Interviewer: The target is bacterial dihydrofolate reductase: MKISLIVARTLNHVIGKENQMPWNLPVDLAWFRQNTLGKPVIMGRKTYESIGRLLPKRPNIILSRSGFCVEGAYTAQNFAQAAELAETFANTDEIMVIGGGELFKQTIPQADRLYLTEIQAEIEGDTLFEFDESNWTLVEEKWSEIDEQNAYRCRFMILERK

The starting binder is: MVSAEELKEQAKEAFEVLAESLDSDAEVKRAVSAIADLNSRMFERVDPDDPRAQKVLDALARVKNQYSFGLEITPEVMEENFETLDRI

Here is the predicted structure of the unmutated complex.
Amino acid sequence: MKISLIVARTLNHVIGKENQMPWNLPVDLAWFRQNTLGKPVIMGRKTYESIGRLLPKRPNIILSRSGFCVEGAYTAQNFAQAAELAETFANTDEIMVIGGGELFKQTIPQADRLYLTEIQAEIEGDTLFEFDESNWTLVEEKWSEIDEQNAYRCRFMILERK
Amino acid sequence: MVSAEELKEQAKEAFEVLAESLDSDAEVKRAVSAIADLNSRMFERVDPDDPRAQKVLDALARVKNQYSFGLEITPEVMEENFETLDRI
């Protein structure tokens, strides 16, 4: 079972501002969907609440220490429990941590893979994602371009732990 | 300073544009961008201690987050978002 994070950040490492992503980039939405469909997604309760709905076509596992329940989702009290639960799903060989920032920080020491979008902009924000890049090898890379729908170039990377 | 009622009315109008745009990916993106822009512009123009205004800002951000996580914005999704807004 691979533990993977999927994160979009700016050149100044911003992943959020005021409980949302401070950009609107359809090319990154497509990358997110493409790499998470059919895989269990793990998120913190605050992230779930900021969306207000489950992500379809993926098992949703929400981390909460309380008796939090959402119809159609699974709840786990911590990441270890969530990972164990995800192993029980049929045809699952990769689990996707989708946020927020505290969950990324908590889980990256255990992560095998990082799906990283680097947005070619500096944007003000209140939540950052940073990691020790020396522990990671770039195994896939592709670029998007600016167009009418995408105001910034994106560098899409898959990194694997050395 | 913008009142909670005025912000709620602007949010409702922006939601209506989005709900009418669901057949075109480009129009959905424009409508979501307008919702995010409304949220950003109003963040400093409402009373930060007015809980109703803050709930309206949260409702605007929620639509942006749904889009940002690749959720398909369907008529059912918008009906739920309208209901949330109406309760404020």
């Amino acid at each position: 079972m691979k533990i993977s994070l999927i994160v979009a950040r700016t050149l100044n490492h911003v992943i959020g501002k005021e409980n949302q992503m401070p950009w609107n980039l359809p090319v990154d939405l497509a990358w997110f969907r493409q790499n998470t469909l059919g895989k269990p997604v793990i998120m913190g309760r605050k992230t779930y609440e900021s969306i207000g709905r489950l992500l379809p076509k993926r098992p949703n596992i929400i981390l909460s220490r309380s008796g939090f329940c959402v119809e159609g989702a699974y709840t786990a009290q911590n990441f270890a429990q969530a990972a164990e639960l995800a192993e029980t799903f049929a045809n699952t060989d990769e689990i996707m941590v989708i946020g927020g920032g505290e969950l990324f920080k908590q889980t990256i020491p255990q992560a095998d893979r990082l799906y990283l979008t680097e947005i070619q902009a500096e944007i003000e924000g209140d939540t950052l994602f940073e990691f020790d890049e020396s522990n990671w090898t770039l195994v896939e890379e592709k670029w998007s371009e600016i167009d009418e729908q995408n105001a910034y170039r994106c560098r899409f990377m898959i990194l694997e732990r050395k | 300073m913008v009142s909670a009622e005025e912000l709620k009315e602007q949010a409702k109008e922006a939601f209506e544009v989005l709900a009418e745009s669901l057949d075109s990916d480009a129009e959905v993106k424009r409508a979501v961008s307008a919702i995010a822009d409304l949220n950003s512009r109003m963040f400093e123009r409402v009373d930060p201690d007015d809980p109703r205004a803050q709930k309206v800002l949260d409702a605007l951000a929620r639509v942006k987050n749904q889009y940002s996580f690749g959720l398909e914005i369907t008529p059912e999704v918008m009906e739920e978002n309208f209901e949330t807004l109406d309760r404020i």

Designer: All structures and outcomes here are computed predictions rather than measurements.

Interviewer: What does mutating binder Asn65 to Val, in helix 3, do?

Designer: It ranks far worse. Asn65 hydrogen-bonds to the backbone of target Asn19 and Ser50. Valine's side chain cannot, which may explain why the variant has no reliable placement.

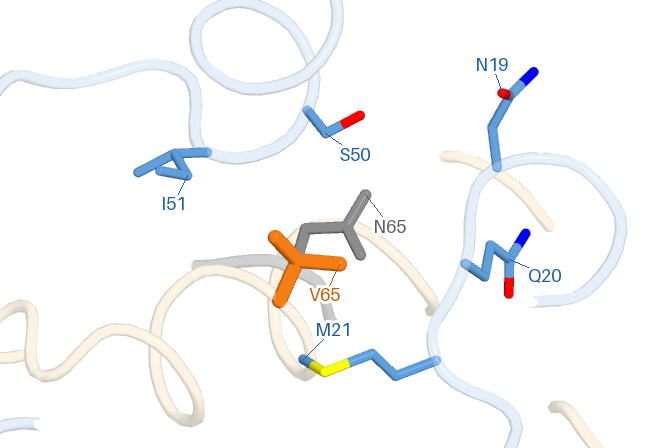
Asn65 to Val, with the old side chain gray, the new orange, and target residues including Asn19 and Ser50 blue. The close-ups each come from a single predicted structure, whose polar contacts are dashed; the discussion ignores those that don't recur across predictions.

Interviewer: And Ala26 to His in helix 2, with Val77 to Asp in helix 4?

Designer: Predicted affinity is lower, and the binding arrangement uncertain. Ala26 grazes target Gln149, while Val77 rests against target Arg53. Either mutation could be responsible.

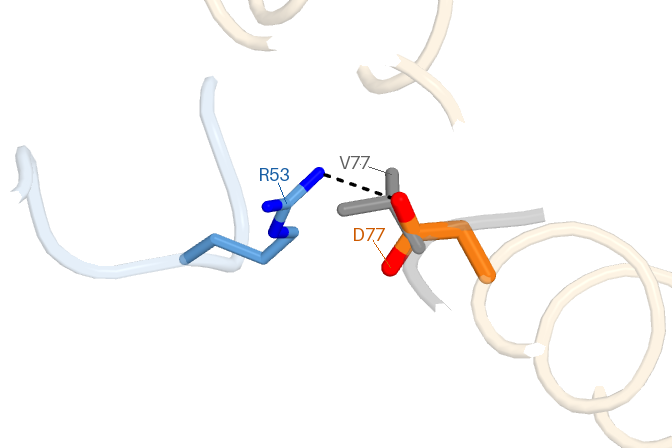
Val77 to Asp beside target Arg53.

Interviewer: What about Ser33 to Glu in helix 2, with Arg62 to Ile in helix 3?

Designer: The pair ranks worse. Ser33's hydrogen bond to target Asn24 becomes simple packing, and position 62 trades a hydrogen bond to target Gly52's backbone for contact with target Ser50. Both lost bonds may matter.

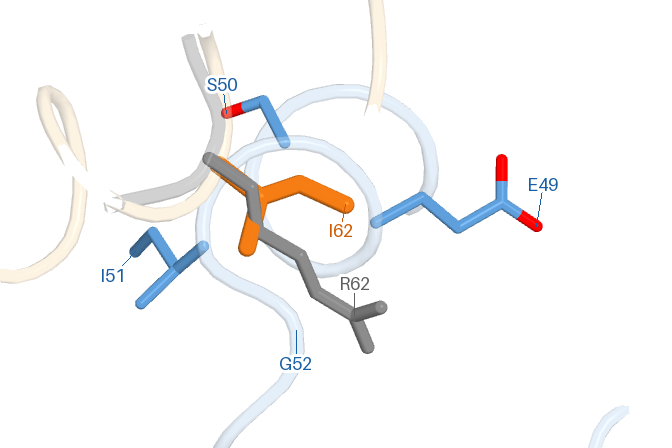
Arg62 to Ile near target Ser50 and Gly52.

Interviewer: Ser68 to Met, in helix 3?

Designer: It is predicted to bind far worse, with no dependable pose. Serine sits against target Met21, where a longer side chain probably lacks room.

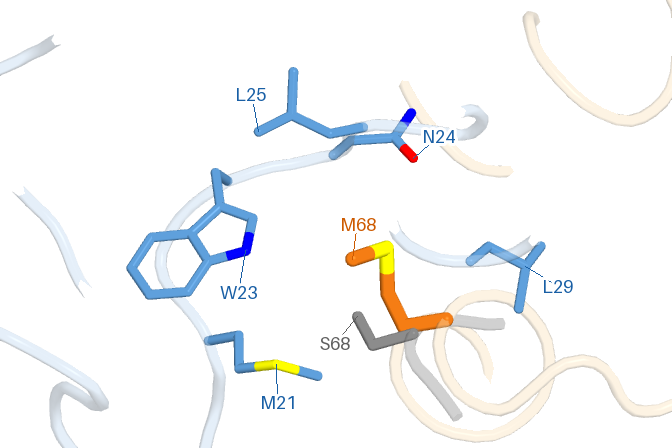
Ser68 to Met near target Met21 and Trp23.

Interviewer: How does Asn65 to Thr fare?

Designer: It ranks far worse and cannot be placed confidently. Threonine is polar but, like valine, short and branched, so reaching the target's backbone seems to require asparagine's amide.

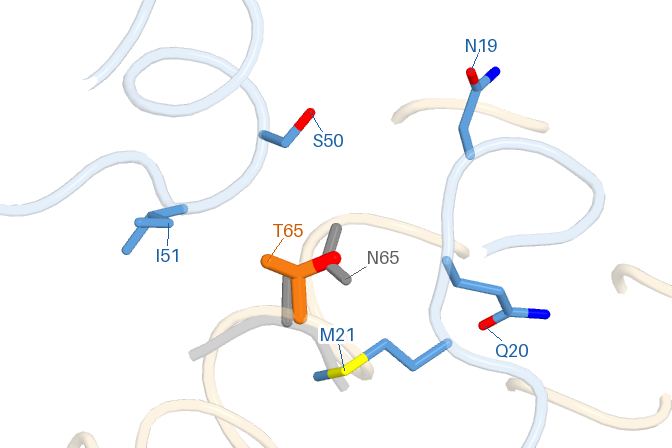
Asn65 to Thr near target Asn19 and Ser50.

Interviewer: Leu71 to Trp, in the loop after helix 3?

Designer: The predicted effect is strongly negative. Leucine lies against target Arg53. Tryptophan may be too bulky there, though no trustworthy pose shows this.

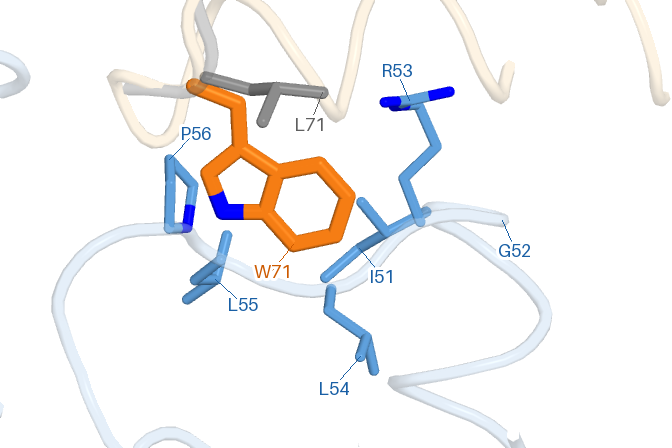
Leu71 to Trp, overlaid on the earlier pose, near target Arg53 and Pro56.

Interviewer: Lys29 to Leu in helix 2, with Phe69 to Ile in helix 3?

Designer: This variant ranks worse, with its placement unresolved. Lys29 hydrogen-bonds to target Gln149's backbone, and Phe69 nestles among target Met21, Phe32, Ile51 and Ile98. The two mutations' effects cannot be separated here.

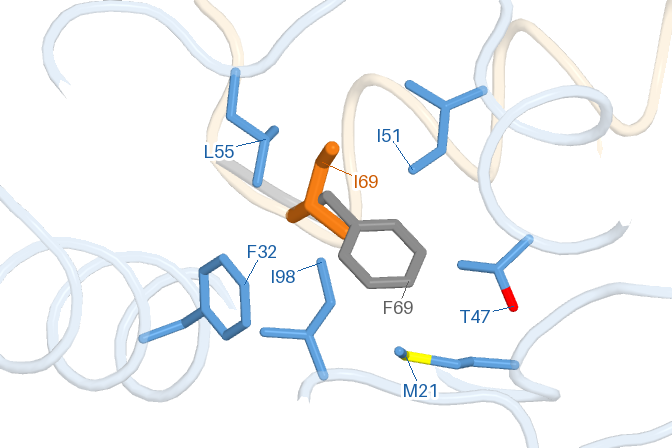
Phe69 to Ile among target Met21, Phe32 and Ile98.

Interviewer: Phe43 to Lys in helix 2, with Asp49 to Glu in a loop?

Designer: This ranks better and replaces the starting design as the incumbent. Lys43 keeps phenylalanine's contact with target Glu18 and adds a salt bridge, while position 49 has no lasting target contact either way. Target Gln20 also exchanges binder Lys64 for Ala61 as a neighbour. Charge pairing is a plausible cause, but neither mutation is tested alone.

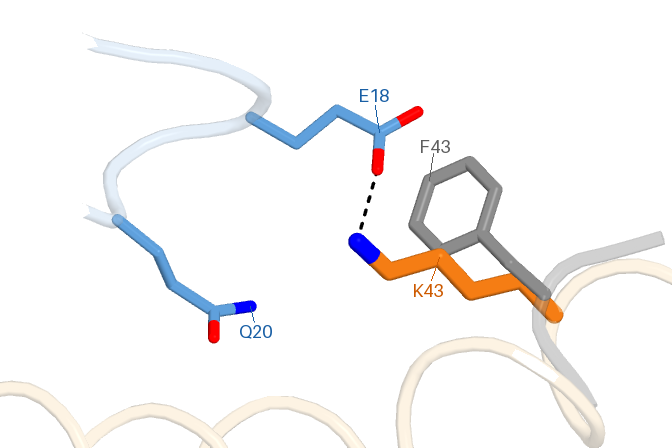
Phe43 to Lys beside target Glu18 and Gln20.

Interviewer: Asp25 to Pro, in helix 2?

Designer: Predicted affinity is much lower. Neither residue steadily touches the target, but binder Ser68 loses contact with target Met21. Proline lacks a backbone amide hydrogen and may disturb the helix.

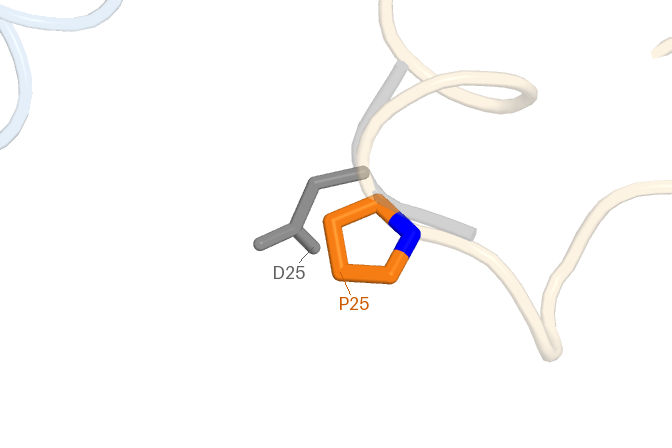
Asp25 to Pro, with no target residue close enough to draw.

Interviewer: What happens with Lys29 to Phe?

Designer: It is predicted to bind far better and becomes the incumbent, retaining Lys43 and Glu49. The ring keeps lysine's contacts with target Asn24, Pro26 and Gln149 but gives up the hydrogen bond, while binder Lys64 gains contact with target Asn24. An aromatic face probably suits that proline and those flat amides better than a flexible, charged chain.

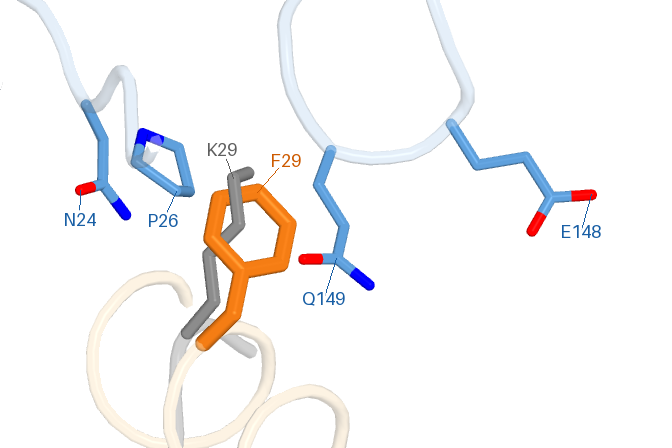
Lys29 to Phe near target Asn24, Pro26 and Gln149.

Interviewer: Phe69 to Pro, together with Val77 to Ile?

Designer: That ranks far worse, leaving no credible pose. Proline removes the ring from the target's hydrophobic pocket and could distort helix 3, although extra bulk beside target Arg53 may contribute.

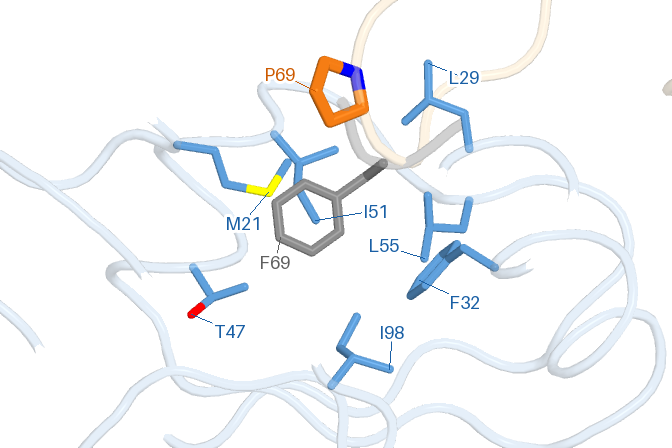
Phe69 to Pro among target Met21, Phe32 and Ile51.

Interviewer: Phe29 to Leu, with Gly70 to Gln in the loop after helix 3?

Designer: The predicted effect is strongly negative. Leucine touches the same target residues as the ring, perhaps less snugly. Position 70 loses its backbone hydrogen bond to target Arg33 and only brushes target Leu29. Glycine may permit a loop shape that glutamine resists, but either mutation could be at fault.

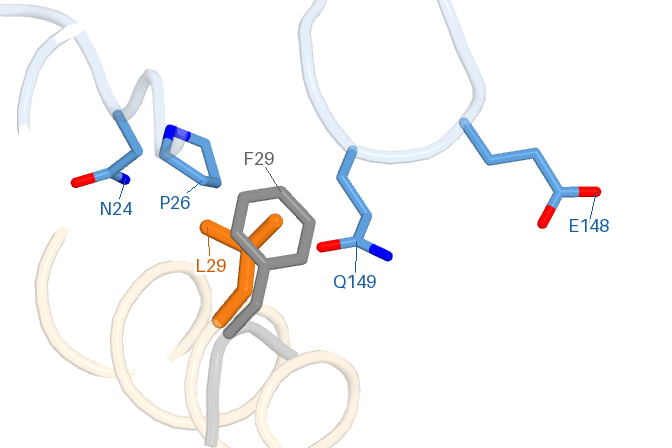
Phe29 to Leu near target Asn24, Pro26 and Gln149.

Interviewer: Gln66 to Asp, in helix 3?

Designer: Predicted affinity is far lower, and the placement unreliable. Glutamine lies against target Ile51 and hydrogen-bonds to its backbone. Aspartate, shorter and lacking a side-chain donor, probably cannot substitute.

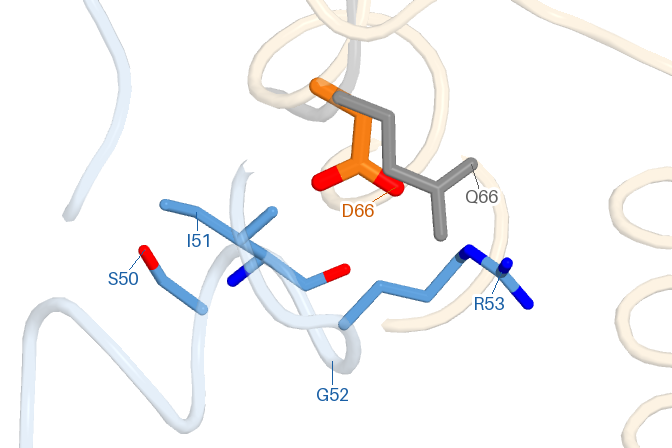
Gln66 to Asp, overlaid on the earlier pose, near target Ile51.

Interviewer: And Arg62 to Gly?

Designer: It ranks far worse. In the incumbent, arginine leans on target Ile51 and Gly52, whereas glycine scarcely reaches target Ser50 and Ile51. Lost packing and a floppier helix are both plausible causes.

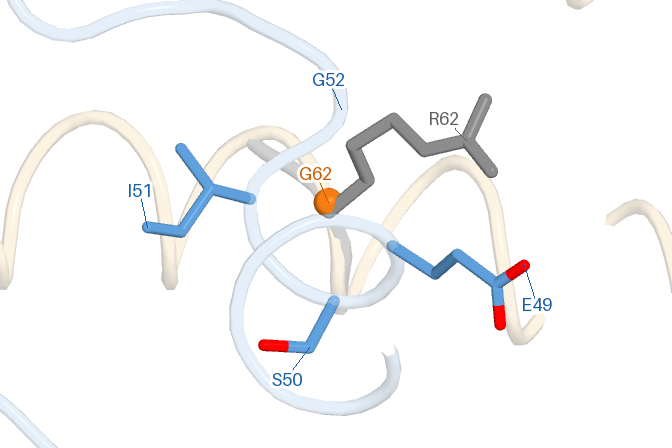
Arg62 to Gly near target Ser50, Ile51 and Gly52.

Interviewer: Lys64 to Gly, also in helix 3?

Designer: The variant is predicted to bind worse. Lysine hydrogen-bonds to the backbone of target Met21 and Trp23 and touches target Asn24. Glycine makes no steady contact, presumably loosening the hold on that loop.

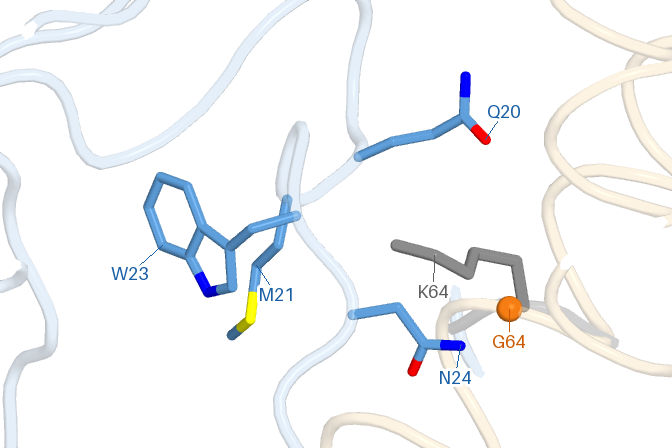
Lys64 to Gly near target Met21, Trp23 and Asn24.

Interviewer: How about Phe29 to His with Arg62 to Ile?

Designer: Together they rank worse. Histidine adds hydrogen bonds to target Asn24 and the backbone of target Gln149, but isoleucine only skims target Glu49, Ser50 and Ile51. Neither mutation is isolated, though evidently extra hydrogen bonds do not guarantee a better rank.

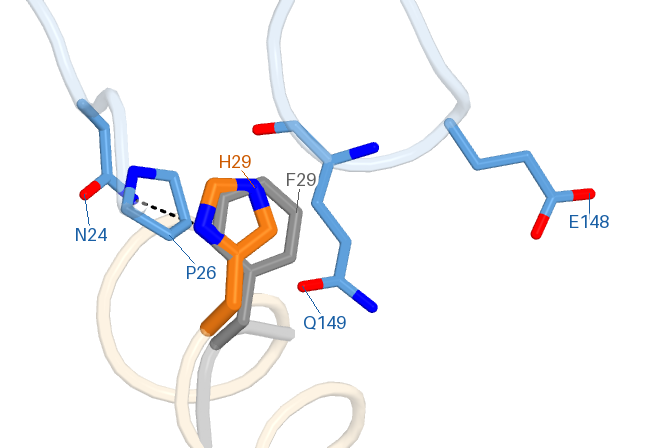
Phe29 to His near target Asn24, Pro26 and Gln149.

Interviewer: What does Phe69 to Ile do alone?

Designer: Predicted affinity is much lower. Isoleucine keeps target Phe32 and Ile51 and picks up target Leu55, but loses target Met21, Thr47 and Ile98. The pocket appears to need the ring's size and shape as well as its hydrophobicity.

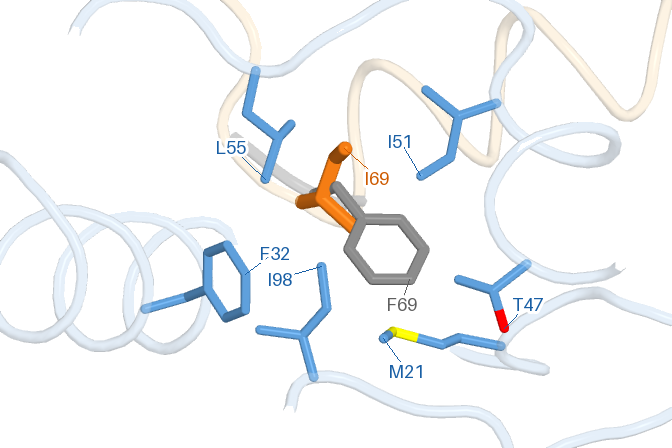
Phe69 to Ile among target Met21, Phe32, Leu55 and Ile98.

Interviewer: And Lys64 to Leu?

Designer: It ranks far worse. Leucine forfeits both hydrogen bonds to the target's backbone and merely grazes target Gln20, which also loses contact with binder Ala61. Together with the glycine result, this suggests that lysine's long reach and amino group matter.

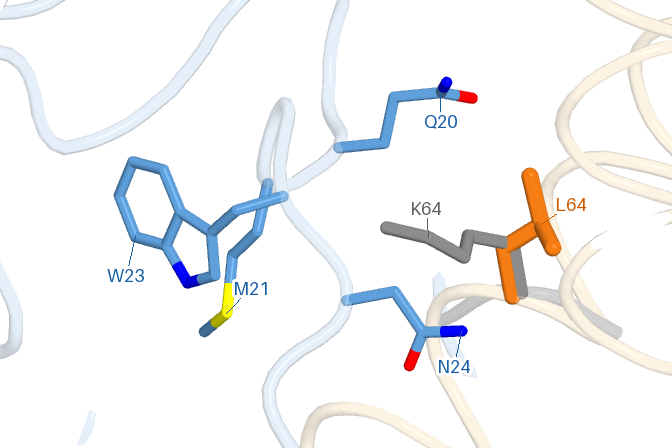
Lys64 to Leu near target Gln20, Met21 and Trp23.

Interviewer: Which design is best overall?

Designer: The incumbent carrying Lys29 to Phe, Phe43 to Lys and Asp49 to Glu. It ranks far better than the start and has a confidently predicted interface.

Its sequence is: MVSAEELKEQAKEAFEVLAESLDSDAEVFRAVSAIADLNSRMKERVDPEDPRAQKVLDALARVKNQYSFGLEITPEVMEENFETLDRI

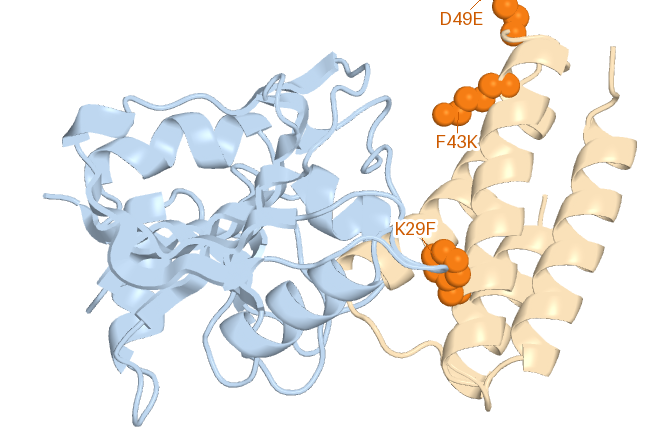
The final complex, with the target pale blue, the binder pale orange and the mutated side chains as orange spheres.

Interviewer: What does this target want from a binder?

Designer: The predictions favor two aromatic anchors: binder Phe69 in the pocket around target Met21, Phe32 and Ile51, and binder Phe29 against target Pro26. They also favor hydrogen bonds to the target's backbone from binder Lys64, Asn65 and Gln66, supported by Arg62's long side chain. A positive charge at binder position 43, facing target Glu18, probably helps.

They argue against extra bulk at binder positions 68 and 71, proline at 25, a smaller side chain at 62 or 69, and short or greasy replacements for the polar residues that reach the target's backbone.